Mutating a nanobody against a Dictyostelia Alba-like domain protein

The target, a DNA/RNA-binding protein Alba-like domain-containing protein from Dictyostelia: MKMSNTNNNSADVTVINNTKKIKISSDVSKSLFYFSDLTARFLESEEFVDISGLGKAVSKVITTIDHLSSKNVVNVVKVHTGINSNVELVVRVSKGSGHSEYLKSMEERKSRNPTTNE

The starting nanobody, numbered sequentially along the chain: QVQLVESGGGLVQAGDSLRLSCAASGRTTGQPIAGWFRQALGKEREFVAVIVSSRGKTYYTDSVKGRFTISRDNAKNTVYLQMNSLKPEDTAVYYCARNLFVWDKGKTPGIEYFYWGQGTQVTVSS

In silico complex, binder last:
């Protein structure tokens, strides 16, 4: 199954050792909600998803995980430093008990405001 | 103006304990994610510990599991790192990092801001 927001030109998603890795940037055009929704969608078919960020983007990794964890959308499996000349935080997550409810809420938001972006 | 200030570092012997504190100055609130990182001389900054979500789940790098404990006192807006059974390889500058909601001129309400502390030196002699 192909994820609708995954593309060949995106630096947002890679696959490392058969695990999807979402690379969070400090780009202000993409909010924590964009990355939260992307994570939830990948967890529909993936057992694990890695979420990572470099330098200033570490804060967006943390806020994305805090958002998802606060709603039980994910379980945090592992947190570690990536190999890099700058700090890279990598968080591995799995599906939590609130995942289905989150997906329904996400689709409901889009139906109410089809032109609204994150 | 919000700043993170680490304290509690120092020179100790192998096997000793230290407790690091990370206090936030200024008006802040919330239950943010907080963590500790360290940088040894000639090495890259590495992850040590994080407390994730408001429910207080904690995670550690493997080399400190069972020896270090991260905790948070929300009433004091302070994060701690209890470091037991210290080893020479724990020698590093320790940095705290936190997401905080701030009420400050020039900041957008309802947005978390990410802060690093200035670091505190921990030196463990053999």

All structures and binding changes here are computer predictions, not lab measurements.

1. Y59L+N99H. The nanobody's Tyr59, in CDR2, lies against target strand residues Val76 and Val79, while its Asn99, in CDR3, grazes Ser59 and Thr63 on a target helix. The variant ranks lower than the starting sequence, which remains the working design. Its placement on the target is uncertain. Leucine may cover the valines less well than an aromatic ring, but either mutation could be responsible.

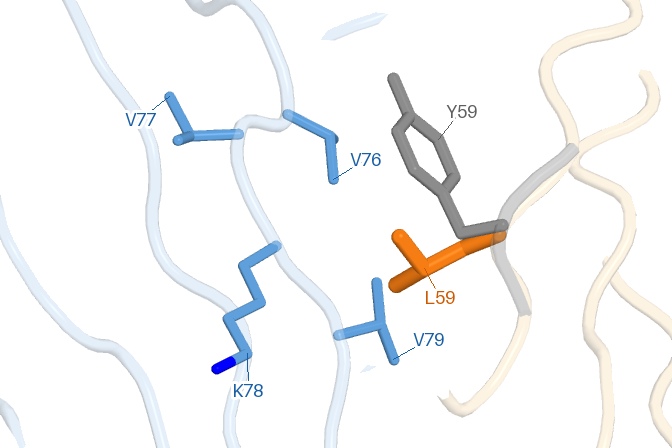
Y59L overlaid on the earlier pose near target Val76 and Val79, with the old side chain gray, the new one orange and target residues blue. The close-ups each come from a single predicted structure, whose polar contacts are dashed; the text counts only contacts that most of the models share.

2. R55E+F114A. Arg55 in CDR2 touches the target's Ser70, and Phe114 in CDR3 rests on its Ser59 and Ile62. The pair is predicted to weaken binding and is dropped. No reliable binding mode emerges. Alanine probably leaves the helix less covered, though the charge reversal may also contribute.

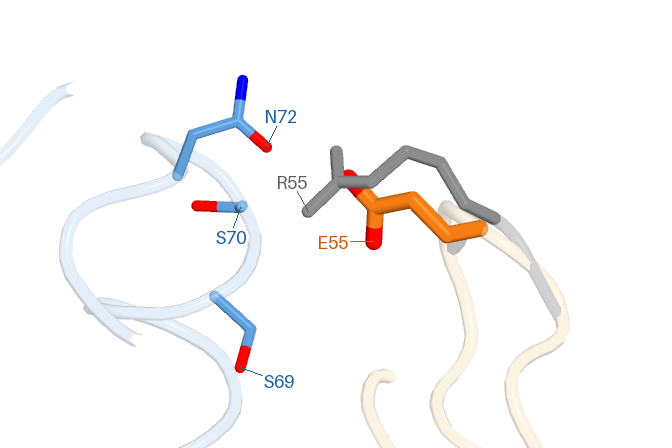
R55E overlaid on the earlier pose near target Ser69, Ser70 and Asn72.

3. G110A. Gly110 in CDR3 has no consistent contact with the target. The mutation is predicted to be neutral, and glycine stays. An added methyl group here may simply have nothing to touch, although the modelled complex is too uncertain to confirm that.

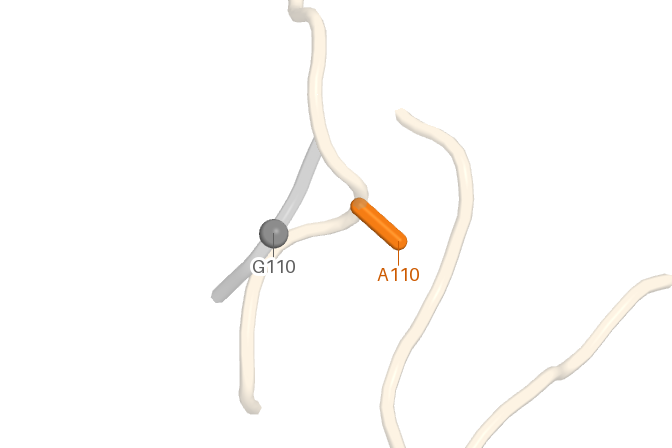
G110A overlaid on the earlier pose, with no target residue close enough to draw.

4. R55N+N99L. These replace the nanobody arginine beside target Ser70 and the asparagine skimming target Ser59 and Thr63. The variant ranks lower and is set aside. Without a dependable pose, the cost of shortening one side chain cannot be separated from that of making the other hydrophobic.

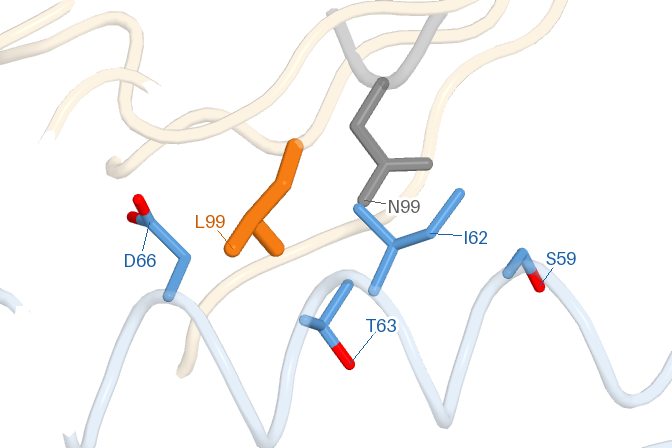
N99L beside target Ser59, Ile62, Thr63 and Asp66.

5. I33S+F114H. Ile33 in CDR1 contacts target Ile62 and Asp66, and the nanobody's Phe114 meets the same isoleucine. Together the mutations are predicted to be deleterious, so neither is kept. The docking is unresolved, but making both partners of target Ile62 polar at once plausibly removes too much hydrophobic contact.

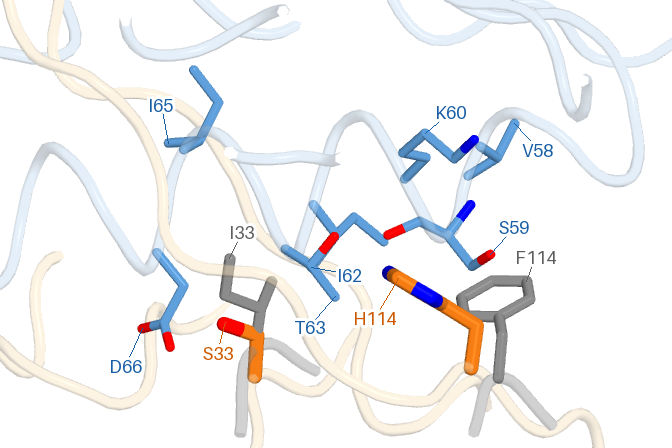
F114H and I33S overlaid on the earlier pose near target Ser59, Ile62 and Asp66.

6. R55T+F114M. The nanobody's Arg55 borders target Ser70, and its Phe114 ring covers target Ser59 and Ile62. This combination ranks lower, leaving the working design unchanged. Methionine retains hydrophobic character, and with no trustworthy structure there are no contacts to explain the decline.

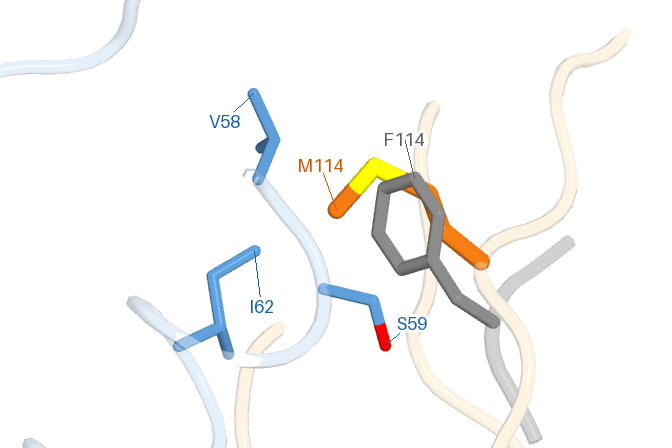
F114M beside target Val58, Ser59 and Ile62.

7. R55S. This time the nanobody arginine next to target Ser70 changes alone. The variant ranks about level with the working design and is not adopted. Its pose is uncertain, but the result suggests that the long, positively charged side chain contributes little here.

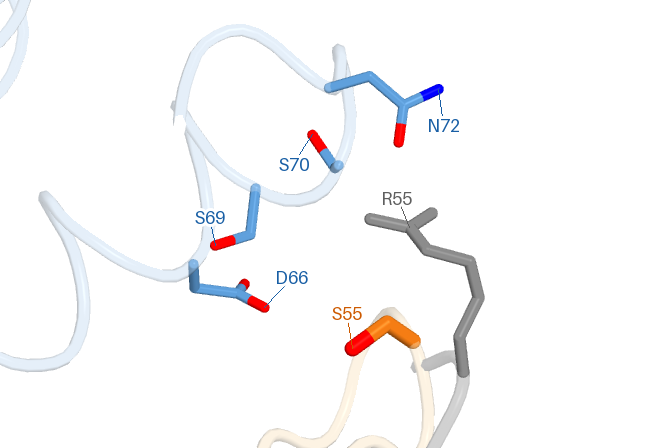
R55S near target Asp66, Ser69, Ser70 and Asn72.

8. I33V+Y59R. The nanobody's Ile33 sits against target Ile62 and Asp66, and its Tyr59 against target Val76 and Val79. Binding is predicted to weaken, and the pair is discarded. No clear arrangement is found. A charged group seems a poor match for two valines, although the trimmed isoleucine could share the blame.

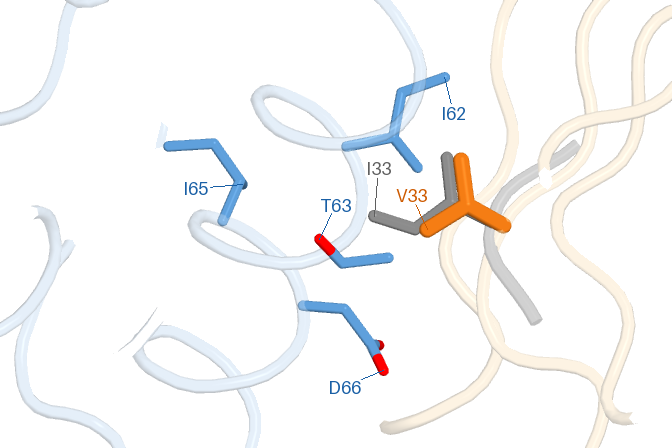
I33V overlaid on the earlier pose near target Ile62, Thr63 and Asp66.

9. Y59F+N99R. The nanobody's Tyr59 covers the target's two strand valines, and its Asn99 lightly meets target Ser59 and Thr63. The variant ranks lower, so the starting sequence stays, and the pose is again unreliable. Since phenylalanine preserves the ring, crowding by arginine is a reasonable suspect, but the lost hydroxyl may matter too.

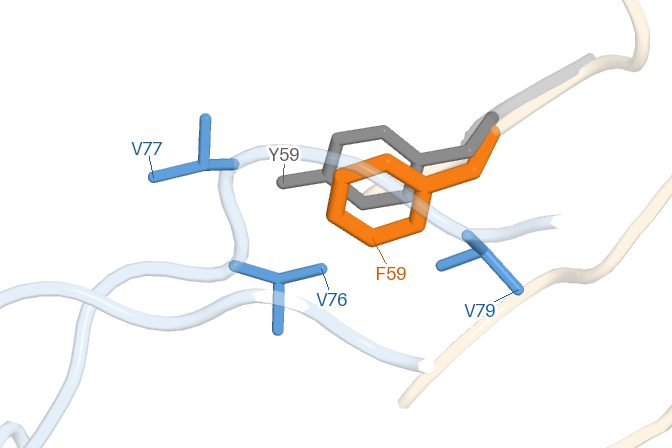
Y59F overlaid on the earlier pose near target Val76, Val77 and Val79.

10. V52L+F114M. Val52 in CDR2 makes no lasting target contact, while the nanobody's Phe114 lies on target Ser59 and Ile62. The pair is predicted to strengthen binding and becomes the working design. Leu52 reaches target Asp66, and Met114 settles against target Val58 and Ser59. The nanobody's Ser53 and Ser54 gain backbone hydrogen bonds to that aspartate, with Ser53 adding a side-chain bond, while its framework Glu44 loses a bond to the backbone of target Ser85. The longer leucine may seat CDR2 where its donors can satisfy the carboxylate. F114M also appeared in lower-ranking variant 6, which hints at a role for Leu52, but neither mutation is tested alone.

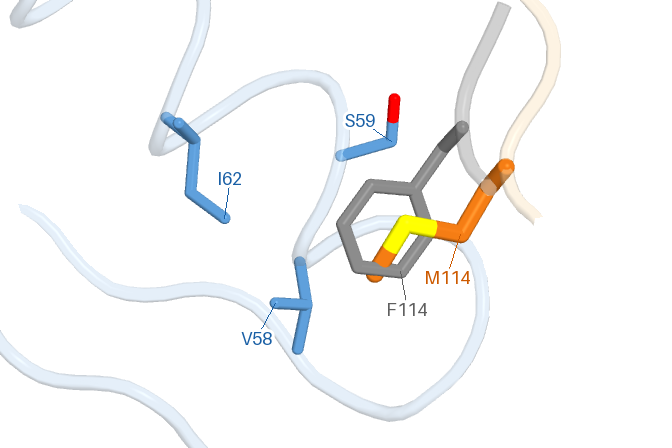
F114M next to target Val58, Ser59 and Ile62.

11. I33V+N99G. In the new working design, Ile33 touches target Ile62, Thr63 and Asp66, and Asn99 hydrogen-bonds to target Ser59. The variant ranks far lower and is dropped. It has no well-defined pose. Glycine removes the side chain facing the helix and may loosen CDR3, though the effect of valine cannot be separated out.

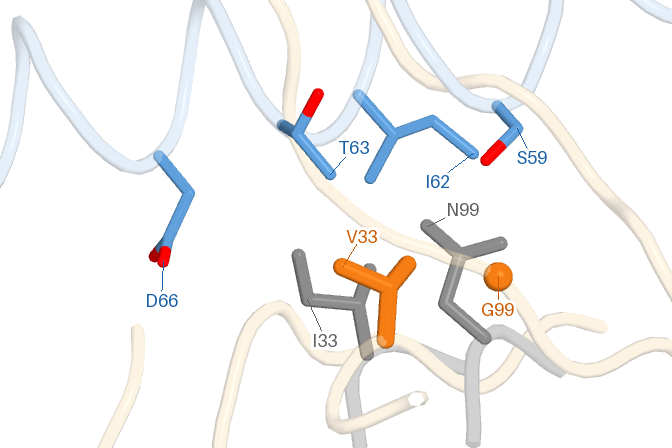
I33V and N99G overlaid on the earlier pose near target Ser59, Ile62, Thr63 and Asp66.

12. Y59I. The nanobody's Tyr59 still rests on target Val76 and Val79. This single mutation is predicted to be deleterious, so tyrosine stays. Isoleucine touches both valines, but the nanobody's framework Phe47 loses contact with target His80. Hydrophobicity alone appears insufficient: tyrosine's broad side chain may help position the neighbouring framework along the strand.

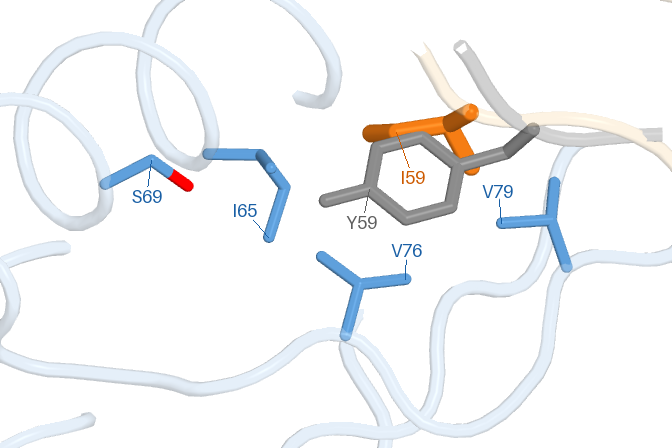
Y59I beside target Ile65, Ser69, Val76 and Val79.

13. I33S+R55T. The nanobody's Ile33 contacts target Ile62, Thr63 and Asp66, and its Arg55 now hydrogen-bonds to target Asn72. The variant ranks higher, and both mutations join the working design. Ser33 only brushes target Ile62 and Asp66, while Thr55 fits against target Ser69 and Ser70. The nanobody's Ser53 loses its side-chain bond to target Asp66, and its Ser54 loses contact with target Ser70. Smaller residues may let the loops settle differently along the helix, but the contacts do not clearly explain the gain. Each mutation appeared earlier in a lower-ranking pair, so partners and background probably matter.

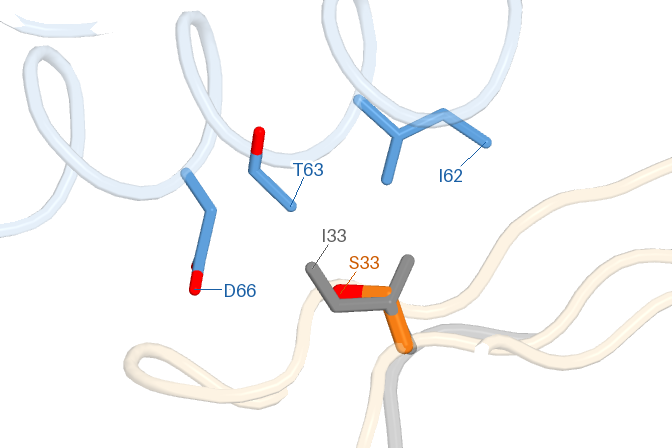
I33S beside target Ile62, Thr63 and Asp66.

14. Y59R+G110L. The nanobody's Tyr59 covers target Val76 and Val79, whereas its Gly110 has no regular target partner. The predicted effect is strongly deleterious, and neither mutation is carried forward. The complex is poorly defined. Arginine again brings charge to a hydrophobic patch, and leucine could distort CDR3 in a way alanine did not.

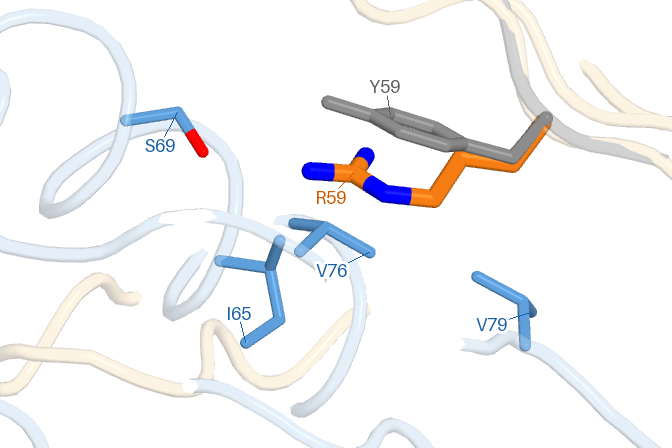
Y59R overlaid on the earlier pose near target Ile65, Ser69, Val76 and Val79.

15. S33T+Y59K. The nanobody's Ser33 is in slight contact with target Ile62 and Asp66, and its Tyr59 lies over the target valines. This variant ranks much lower and is discarded. No convincing placement is found. Lysine on a nonpolar patch is the likelier problem, consistent with the other tyrosine replacements, although threonine is not tested separately.

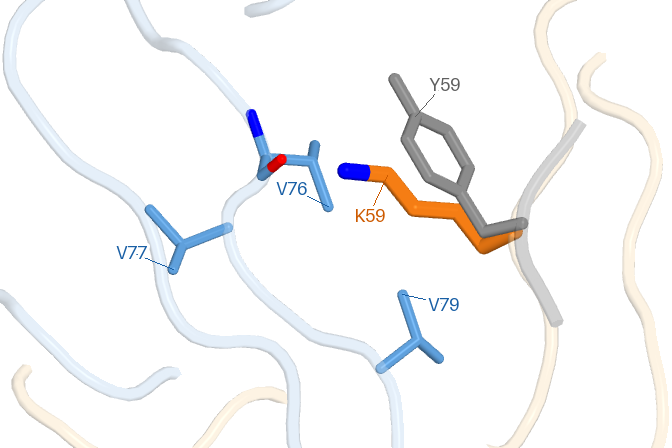
Y59K overlaid on the earlier pose near target Val76, Val77 and Val79.

16. E112I. Glu112 in CDR3 shows no persistent contact with the target. The mutation is predicted to weaken binding sharply, so glutamate stays. Neither the earlier contacts nor the variant's uncertain pose explains this. The glutamate may support the loop's shape, or its charge may complement the target's nearby Lys60.

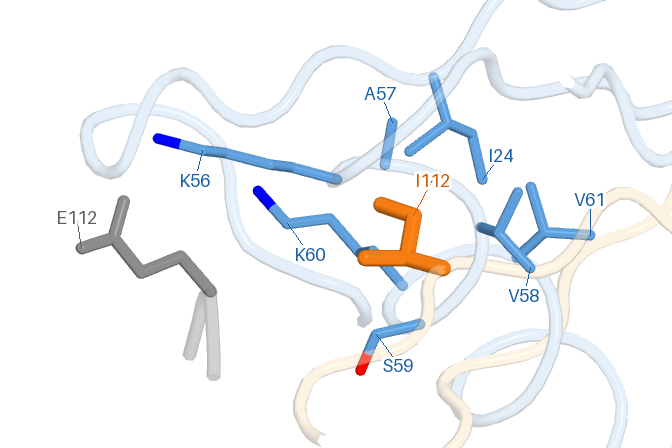
E112I overlaid on the earlier pose near target Lys56, Ser59 and Lys60.

17. N99V. The nanobody's Asn99 forms a hydrogen bond with target Ser59. The mutation is predicted to be beneficial and enters the working design. Val99 nestles against target Ser59 and Ile62, and the nanobody's Glu112 now touches target Ser59 and Lys60, forming a salt bridge with the lysine. A compact hydrophobic side chain seems to suit this helix face and may let CDR3 close in. Leucine, histidine, arginine and glycine appeared here only in pairs and in earlier backgrounds, so a strict size preference is unproven.

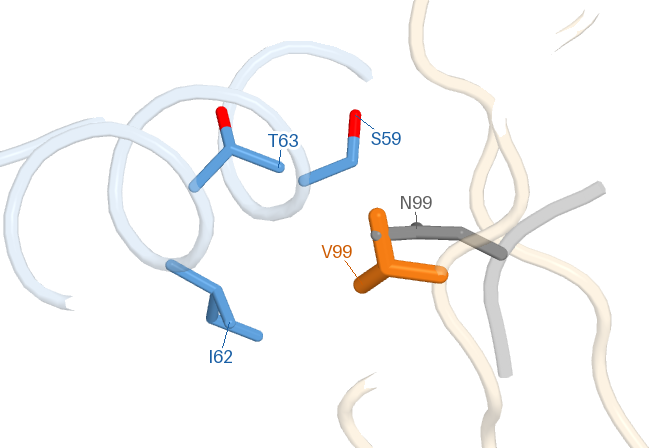
N99V beside target Ser59, Ile62 and Thr63.

The best design carries I33S+V52L+R55T+N99V+F114M, ranks far higher than the start and has a confidently predicted interface: QVQLVESGGGLVQAGDSLRLSCAASGRTTGQPSAGWFRQALGKEREFVAVILSSTGKTYYTDSVKGRFTISRDNAKNTVYLQMNSLKPEDTAVYYCARVLFVWDKGKTPGIEYMYWGQGTQVTVSS

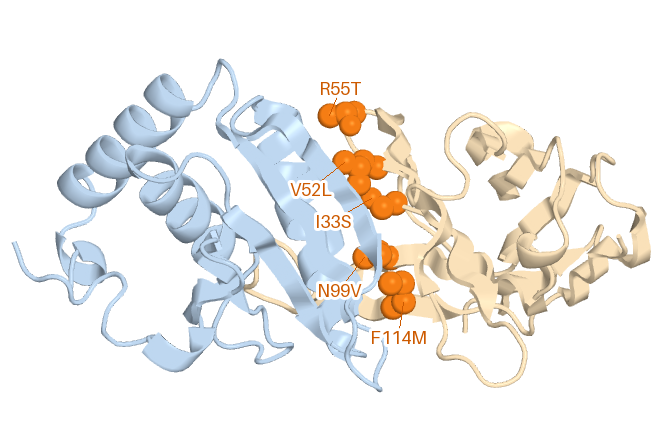
The whole final complex, with the target pale blue, the nanobody pale orange and side chains that differ from the start as orange spheres.

Against this target, the predictions favor hydrophobic cover for the helix around Val58, Ser59 and Ile62, supplied by the nanobody's Val99 and Met114, with its Glu112 pairing with target Lys60. Farther along the helix, target Asp66 takes hydrogen bonds from the nanobody's Ser54 and contact from its Leu52. Small polar residues at nanobody positions 33 and 55 are favored together in this background.

On the target strand, the predictions favor keeping the nanobody's Tyr59 over Val76 and Val79. Other modelled contacts were never mutated: the nanobody's Phe47 meets target Val79, His80, Thr81 and Leu89, its Asp62 pairs with target Lys78, and its Phe101, Pro109 and Ile111 cover the patch formed by target Val28, Leu32 and Phe33.

The clearest things to avoid are isoleucine at nanobody position 59 or 112, each predicted to be deleterious alone. Positive charge at nanobody position 59 and glycine at 99 also look unfavorable, though that evidence comes only from paired mutations.